Researcher: The target is a DUF2794 domain-containing protein from Alphaproteobacteria.

Target sequence: MDERIGAEPRSQDSSNRVVPFPTAPVVPQVAFDRSELRTLFNLYGRMVSAGEWRDYALDFRRDKAVFSIYRRSSETALFRVEKDPKLARRQGAYSVISAAGIVLKRGHDLARVLAVLEKPLRVV

Starting binder: QVIIKMRPGGLNKKELREGIAEAQFQIDKYKNNKIPGMSDEMREQIIEVYELSKAILEKLLAAA

Co-folded model of the target and the binder:
Amino acid sequence: MDERIGAEPRSQDSSNRVVPFPTAPVVPQVAFDRSELRTLFNLYGRMVSAGEWRDYALDFRRDKAVFSIYRRSSETALFRVEKDPKLARRQGAYSVISAAGIVLKRGHDLARVLAVLEKPLRVV
Amino acid sequence: QVIIKMRPGGLNKKELREGIAEAQFQIDKYKNNKIPGMSDEMREQIIEVYELSKAILEKLLAAA
């Protein structure tokens, strides 16, 4: 416990002029990680290029992360994709929810959940 | 709470260029500055969102 004496030259850390201690408190928020963002935006880029989707909103809240898709920027979202950690040990953290508020798919794997948005667009 | 919105607005070149410039401004801001109350991980995630968005807007502009 007291091994810091002598054995750890306080590193010359020091950034001698600046000591950012303590830093500002980190505000906890749920977010999509880098892999999840790439998965979301790969789909978004394809669908925007195809003319199916237009705008998005991304909302990192304390309780969930929400990715909403719009055909027209002033309208209700066509659907939203939510990441909710409280569901991770239940039906899965990821949900695709329609404009009407209906859960179209929920699961543990984001790519599998997002697939619901690609298949229905080409059925028939 | 962090809210990020991208509205290409339409296929108008002026609006697309404005969106690209805005995305770049945000990328530069988050790359060069730490934000009080925000973890480095969150900051990197926000940068990634703006980089991905900018790339999409650039593609739309090239096709416009």

Modeller: All structures and binding effects here are computed predictions, not experimental measurements.

Researcher: K5, on the binder's strand, rests against target A57. Is the K5->I mutant predicted to bind better than its parent, worse, or the same?

Modeller: About the same, so the starting design stays the parent. Isoleucine only grazes target Y56 and A57, while the backbone of binder G9 gains a hydrogen bond to target R54. The lysine side chain seems dispensable.

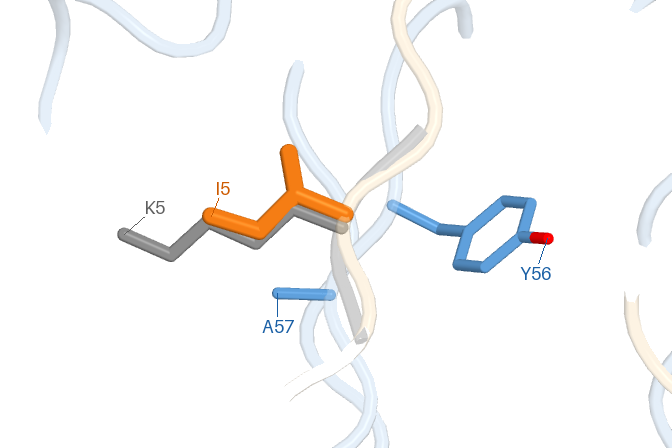
K5->I beside target Y56 and A57, with the old side chain gray, the new one orange and target residues blue. In every panel, a dashed line is a polar contact in that particular model; some don't hold up in repeat predictions, and the text doesn't count them.

Researcher: On the binder's second helix, L52 sits against target L37 and F41. Is predicted binding better after L52->V, or not?

Modeller: No, it's far worse. Valine keeps F41 but no longer reaches L37, and binder I56 loses target G45. New contacts from binder P8 and G9 to target Y44 and R54 don't compensate. Valine is probably too short for this hydrophobic patch, and it suits helices less well than leucine.

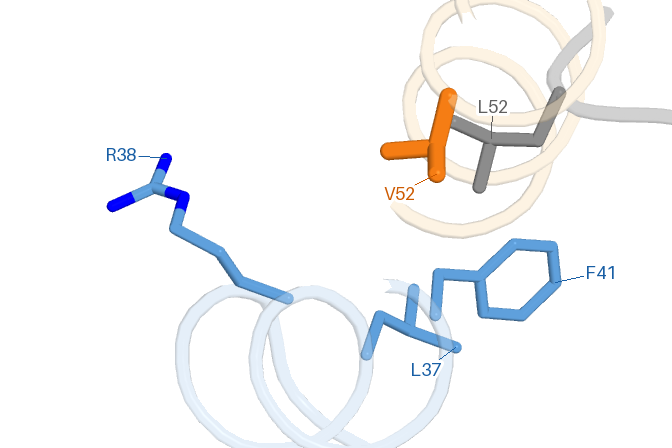
L52->V with target L37, R38 and F41.

Researcher: Binder V49, on the same helix, nestles among target L37, F41, Y56 and L58. Would you keep V49->W or drop it?

Modeller: Drop it; predicted binding suffers badly. The mutant cannot be placed reliably on the target, so its contacts are unknown. Tryptophan is likely too large for the space valine fills.

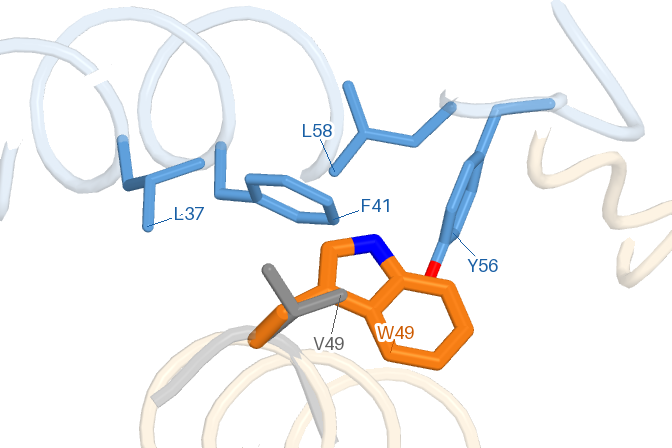
V49->W laid onto the parent's pose, among target L37, F41, Y56 and L58.

Researcher: The binder's first residue, Q1, touches target D59 and hydrogen-bonds to it. Briefly: Q1->S and binding?

Modeller: A predicted improvement, and this mutant becomes the parent. Serine keeps the hydrogen bond and now lies against target R61. A shorter polar side chain may make that bond with less flexibility to lose, but the binder also shifts, which blurs the cause.

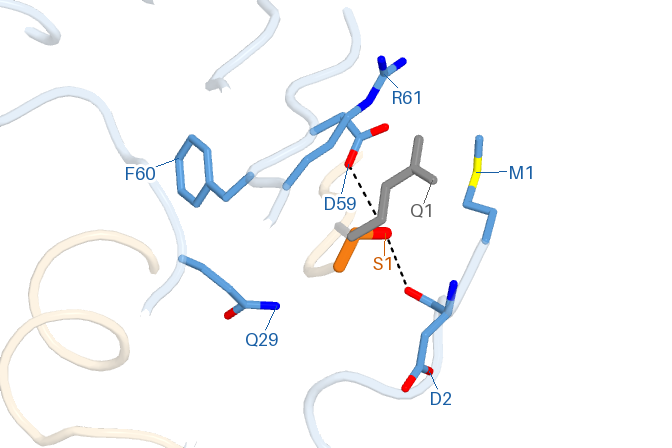
Q1->S near target D59, F60 and R61.

Researcher: Binder I3, in the strand, also leans on target D59. Is I3->V better, worse, or the same as the parent?

Modeller: The same, as predicted, so I3 stays. The pose moves, but valine still meets D59. Both residues are beta-branched and suit a strand, and the extra carbon apparently adds little.

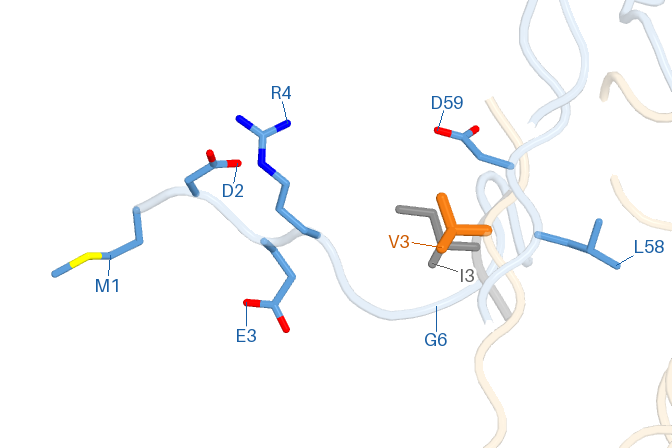
I3->V near target L58, D59 and the target's N-terminal residues.

Researcher: Binder I4 pairs with target L58 through a backbone hydrogen bond. Does I4->N improve binding, or not?

Modeller: It doesn't; the prediction is far worse. Asparagine keeps that bond, and touches and hydrogen-bonds to target Y56. But the binder moves: V2 loses its backbone bond to target F60, while binder S1 and I3 come away from target R61 and D59. A polar residue with little liking for strands probably unsettles the pairing along this hydrophobic stretch.

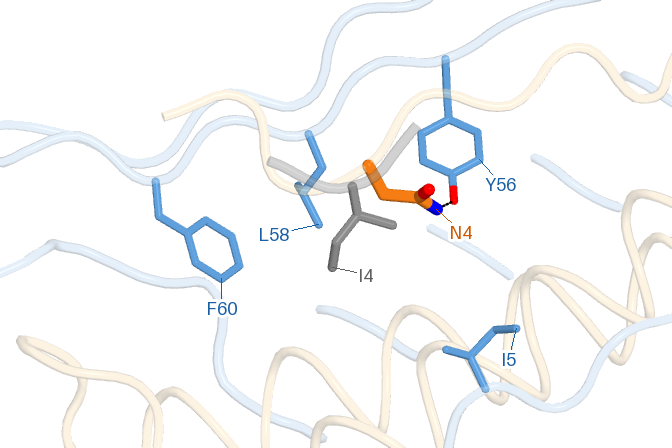
I4->N with target Y56, L58 and F60.

Researcher: G37, in a binder loop, just brushes target V26. Keep G37->Y or drop it?

Modeller: Either way; predicted binding hardly shifts, and the parent keeps glycine. Tyrosine reaches target A24 and P25, but these lie outside the main site and seem to offer little.

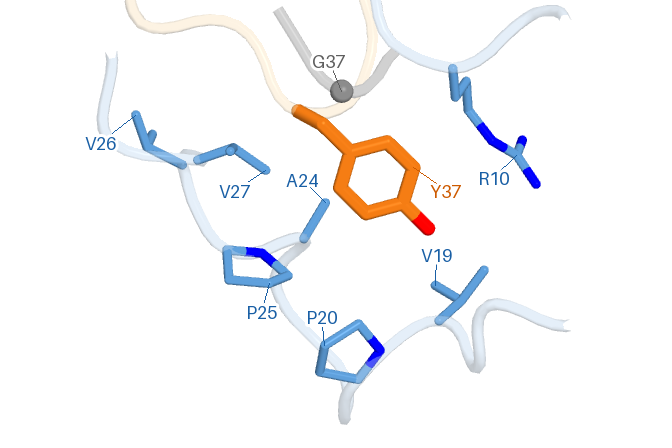
G37->Y near target A24, P25 and V26.

Researcher: Binder E48, on the helix, lies against target R34 and L37 and forms salt bridges with R34 and R38. What does E48->F do to binding?

Modeller: Improves it in the prediction, so F48 is carried forward. The salt bridges go, and the ring lies across target R34, L37 and R38; binder P8 also picks up target R54. Arginine has a hydrocarbon stem that can support a ring, and the salt bridges may not have repaid the cost of stripping water from glutamate beside a leucine.

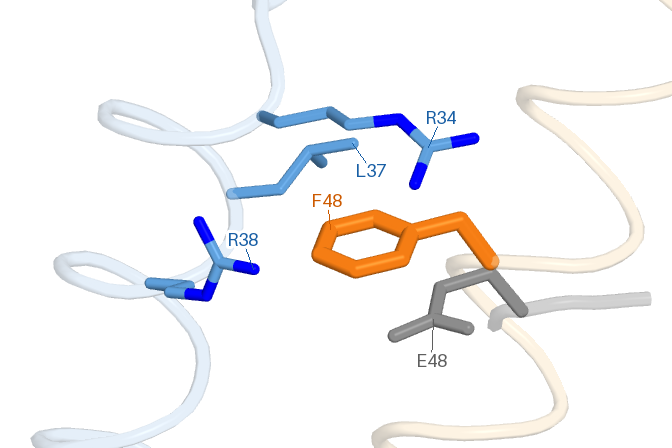
E48->F with target R34, L37 and R38.

Researcher: I35, in a binder loop, has no lasting contact with the target. Is I35->A better, worse, or the same?

Modeller: Predicted binding is about the same, and I35 stays. Alanine doesn't engage the target either, so the position probably matters little to the interface.

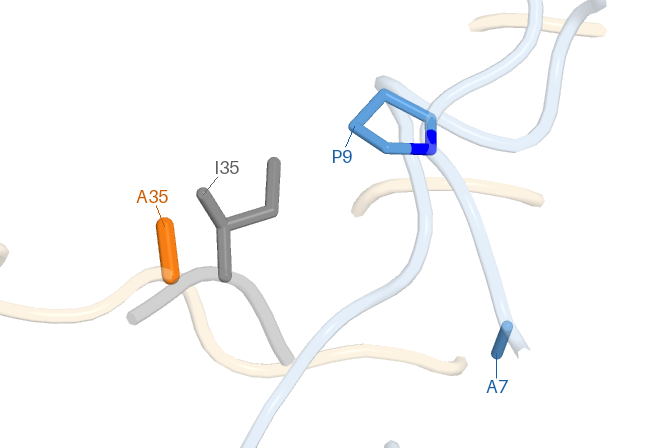
I35->A with target A7 and P9.

Researcher: Binder Q45, on the helix, hydrogen-bonds to the backbone of target F32. Is binding better after Q45->I, or not?

Modeller: Better, yes, as modelled, and this is the new parent. Isoleucine gives up the hydrogen bond and settles against target L37 and F60. Covering those hydrophobic side chains is likely worth more than a bond that water can also supply.

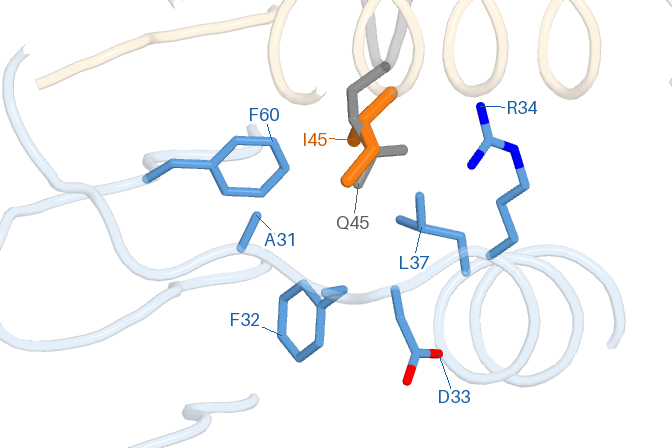
Q45->I near target F32, L37 and F60.

Researcher: Back to binder V49, surrounded by target L37, F41, Y56 and L58. Would you keep V49->Y?

Modeller: No; expected binding falls sharply. Tyrosine hydrogen-bonds to Y56 and still touches F41 and L58, but loses L37. Binder F48, S53 and L60 also lose packing against target R38, Y56 and S49, respectively. Together with the tryptophan result, this suggests a pocket too tight for a large ring.

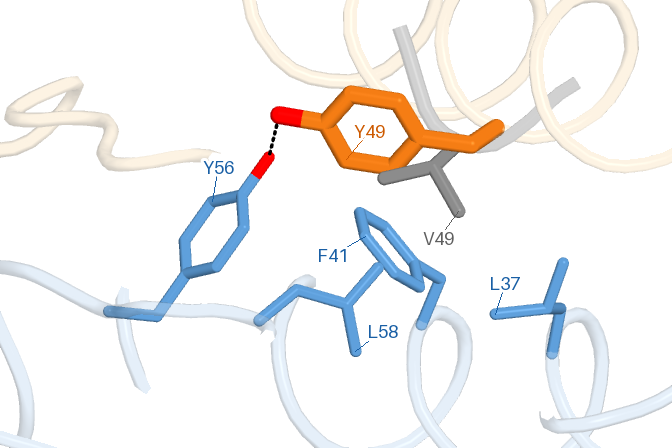
V49->Y among target L37, F41, Y56 and L58.

Researcher: In this parent, binder I4 both touches target L58 and bonds to its backbone. Briefly: I4->Y and binding?

Modeller: It impairs predicted binding. Tyrosine keeps the backbone bond but lies against target F21 instead of L58. The pose shifts, separating binder V2's side chain from target F60, and binder V49 from target F41 and Y56. Since asparagine also fares poorly, this position seems to need a compact, hydrophobic strand residue.

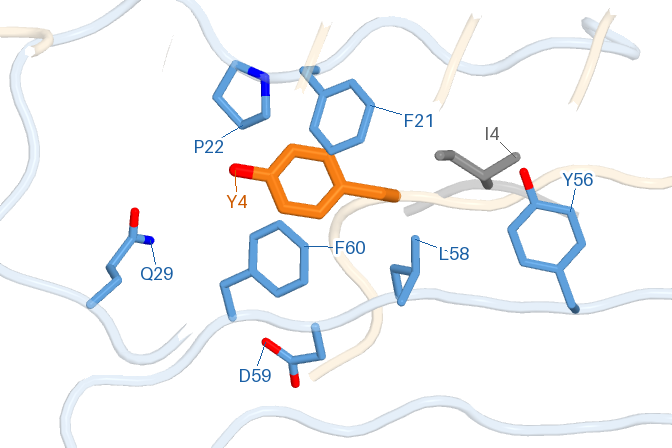
I4->Y near target F21, Y56, L58 and F60.

Researcher: Binder R7, at the strand's end, rests on target D55. How does R7->K compare with the parent: better, worse, or the same?

Modeller: The same, by the prediction, so R7 remains. Lysine rests on D55 too, and either long, positive side chain probably serves beside that acid.

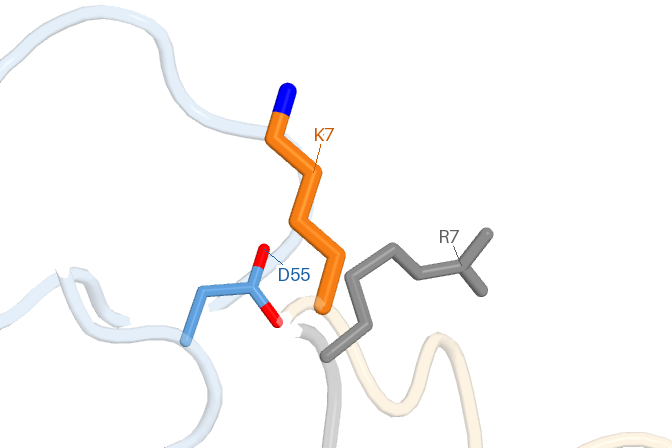
R7->K beside target D55.

Researcher: Binder F48 covers target R34, L37 and R38. Is binding any better after F48->Q?

Modeller: Not better; it's predicted to be about unchanged, and F48 stays. Glutamine touches R34 and L37 and hydrogen-bonds to the R34 backbone. Elsewhere, binder R7 nears the like charge of target R54, and binder S53 loses its packing with target Y56. As neutral glutamine matches phenylalanine, the earlier gain may owe more to removing glutamate's charge than to adding a ring.

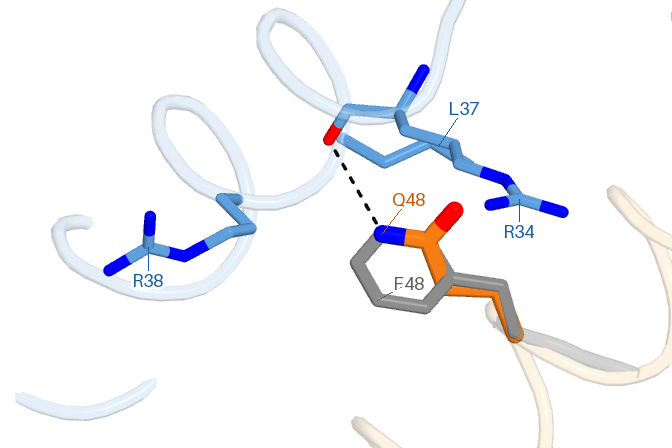
F48->Q with target R34, L37 and R38, the parent laid onto the mutant's pose.

Researcher: Binder L52 still spans target L37 and F41. Would you keep L52->F or drop it?

Modeller: Drop it; modelled binding suffers. The ring keeps both contacts and adds target R38, but binder F48 loses R38 and binder S53 no longer presses on target Y56. Phenylalanine may crowd its neighbours where valine falls short, leaving leucine the best fit of the three.

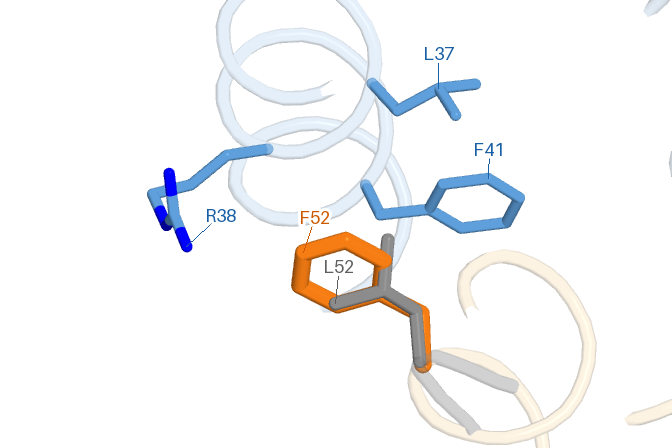
L52->F with target L37, R38 and F41.

Researcher: Binder V2 lies against target F60, and their backbones are hydrogen-bonded. In brief, what does V2->E do?

Modeller: It has no real predicted effect, so V2 is retained. Glutamate loses the packing but keeps the backbone bond, which is probably the more important part.

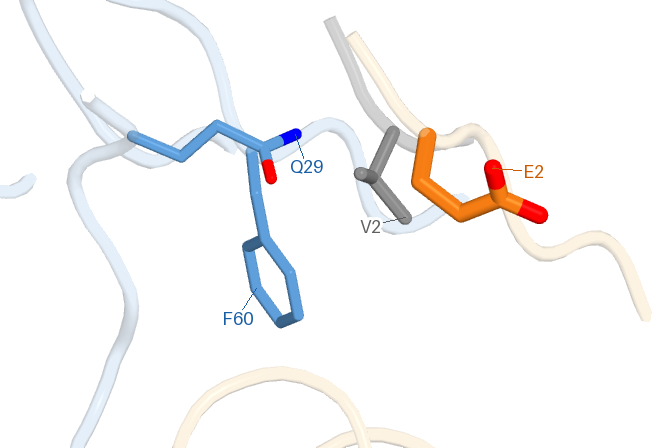
V2->E near target Q29 and F60.

Researcher: Take binder F48 again, across target R34, L37 and R38. Is F48->W better, worse, or the same?

Modeller: Computed binding is about the same, and the parent stands. Tryptophan covers the same residues and hydrogen-bonds to the R34 backbone, while binder V49 and S53 lose packing with target F41 and Y56. The gains and losses may cancel, and the position appears to accept quite different uncharged side chains.

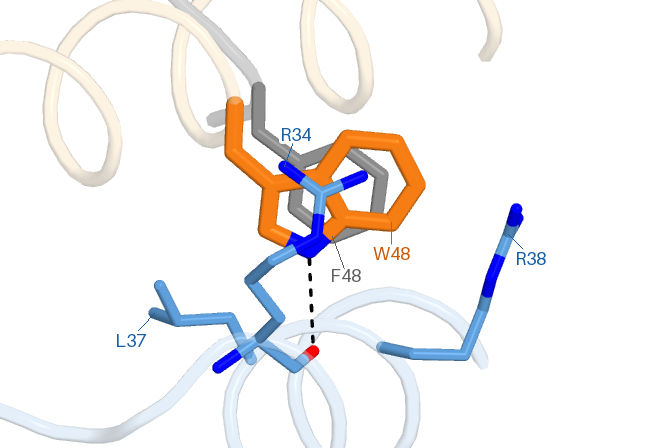
F48->W with target R34, L37 and R38.

Researcher: Binder P8, in the loop just past the strand, touches target D55. Is binding better after P8->L, or not?

Modeller: Better, yes, in the prediction, and L8 joins the parent. Leucine tucks against target Y44, V48 and Y56, and its backbone hydrogen-bonds to that of target R54. Binder I4 gains target Y56, while binder S53 and I56 lose packing with target Y56 and Y44. Unlike proline, leucine has a backbone NH to donate, so it may both extend the strand pairing and fill a hydrophobic patch. This mutation doesn't separate the two effects.

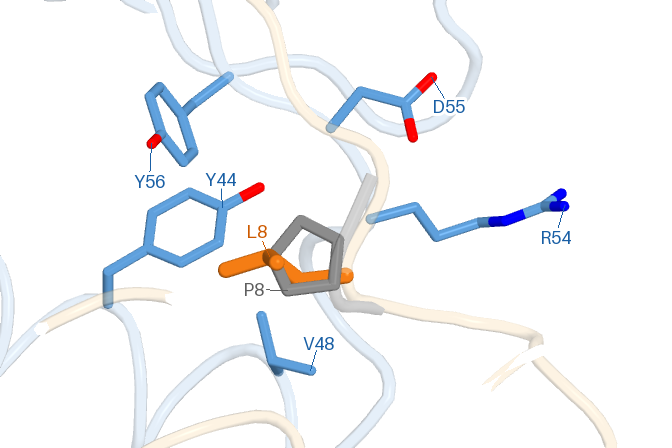
P8->L with target Y44, V48, R54, D55 and Y56.

Researcher: Which design ranks best overall?

Modeller: The one combining Q1->S, P8->L, Q45->I and E48->F, which is predicted to bind far better than the start and has a confidently modelled interface.

Its sequence: SVIIKMRLGGLNKKELREGIAEAQFQIDKYKNNKIPGMSDEMREIIIFVYELSKAILEKLLAAA

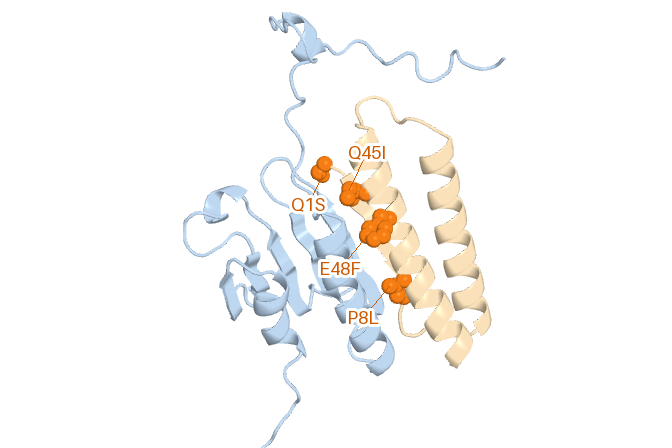
The whole final complex, with the target pale blue, the binder pale orange and the side chains that differ from the start as orange spheres.

Researcher: So what does this target want from a binder?

Modeller: The predictions favor a strand paired with the target's strand, plus a helix covering the hydrophobic surface beside it. The backbones of binder residues 2, 4 and 6 bond to target F60, L58 and Y56, and residues 8 and 9 continue the pairing at target R54. Along this stretch of the binder, they favor a small polar serine at 1, a compact hydrophobic isoleucine at 4, and leucine over proline at 8.

On the binder's helix, they favor hydrophobic side chains of matching size: isoleucine at 45 against target L37 and F60, small valine at 49 among target L37, F41, Y56 and L58, and leucine at 52 across target L37 and F41. Binder position 48 seems to do better uncharged, despite the target arginines nearby. Binder M42, I56 and L60 add packing and S53 a hydrogen bond, though no mutant tests them.

Researcher: And what should a design avoid?

Modeller: The predictions go against large rings at binder positions 4, 49 and 52, asparagine at 4, and shortening 52 to valine. Positions 2, 3, 5, 7, 35 and 37 each tolerate the mutation tried, without benefit. An added hydrogen bond is no guarantee of progress: binder N4 and Y49 each make one to target Y56, yet both lose surrounding contacts and are predicted to bind far worse.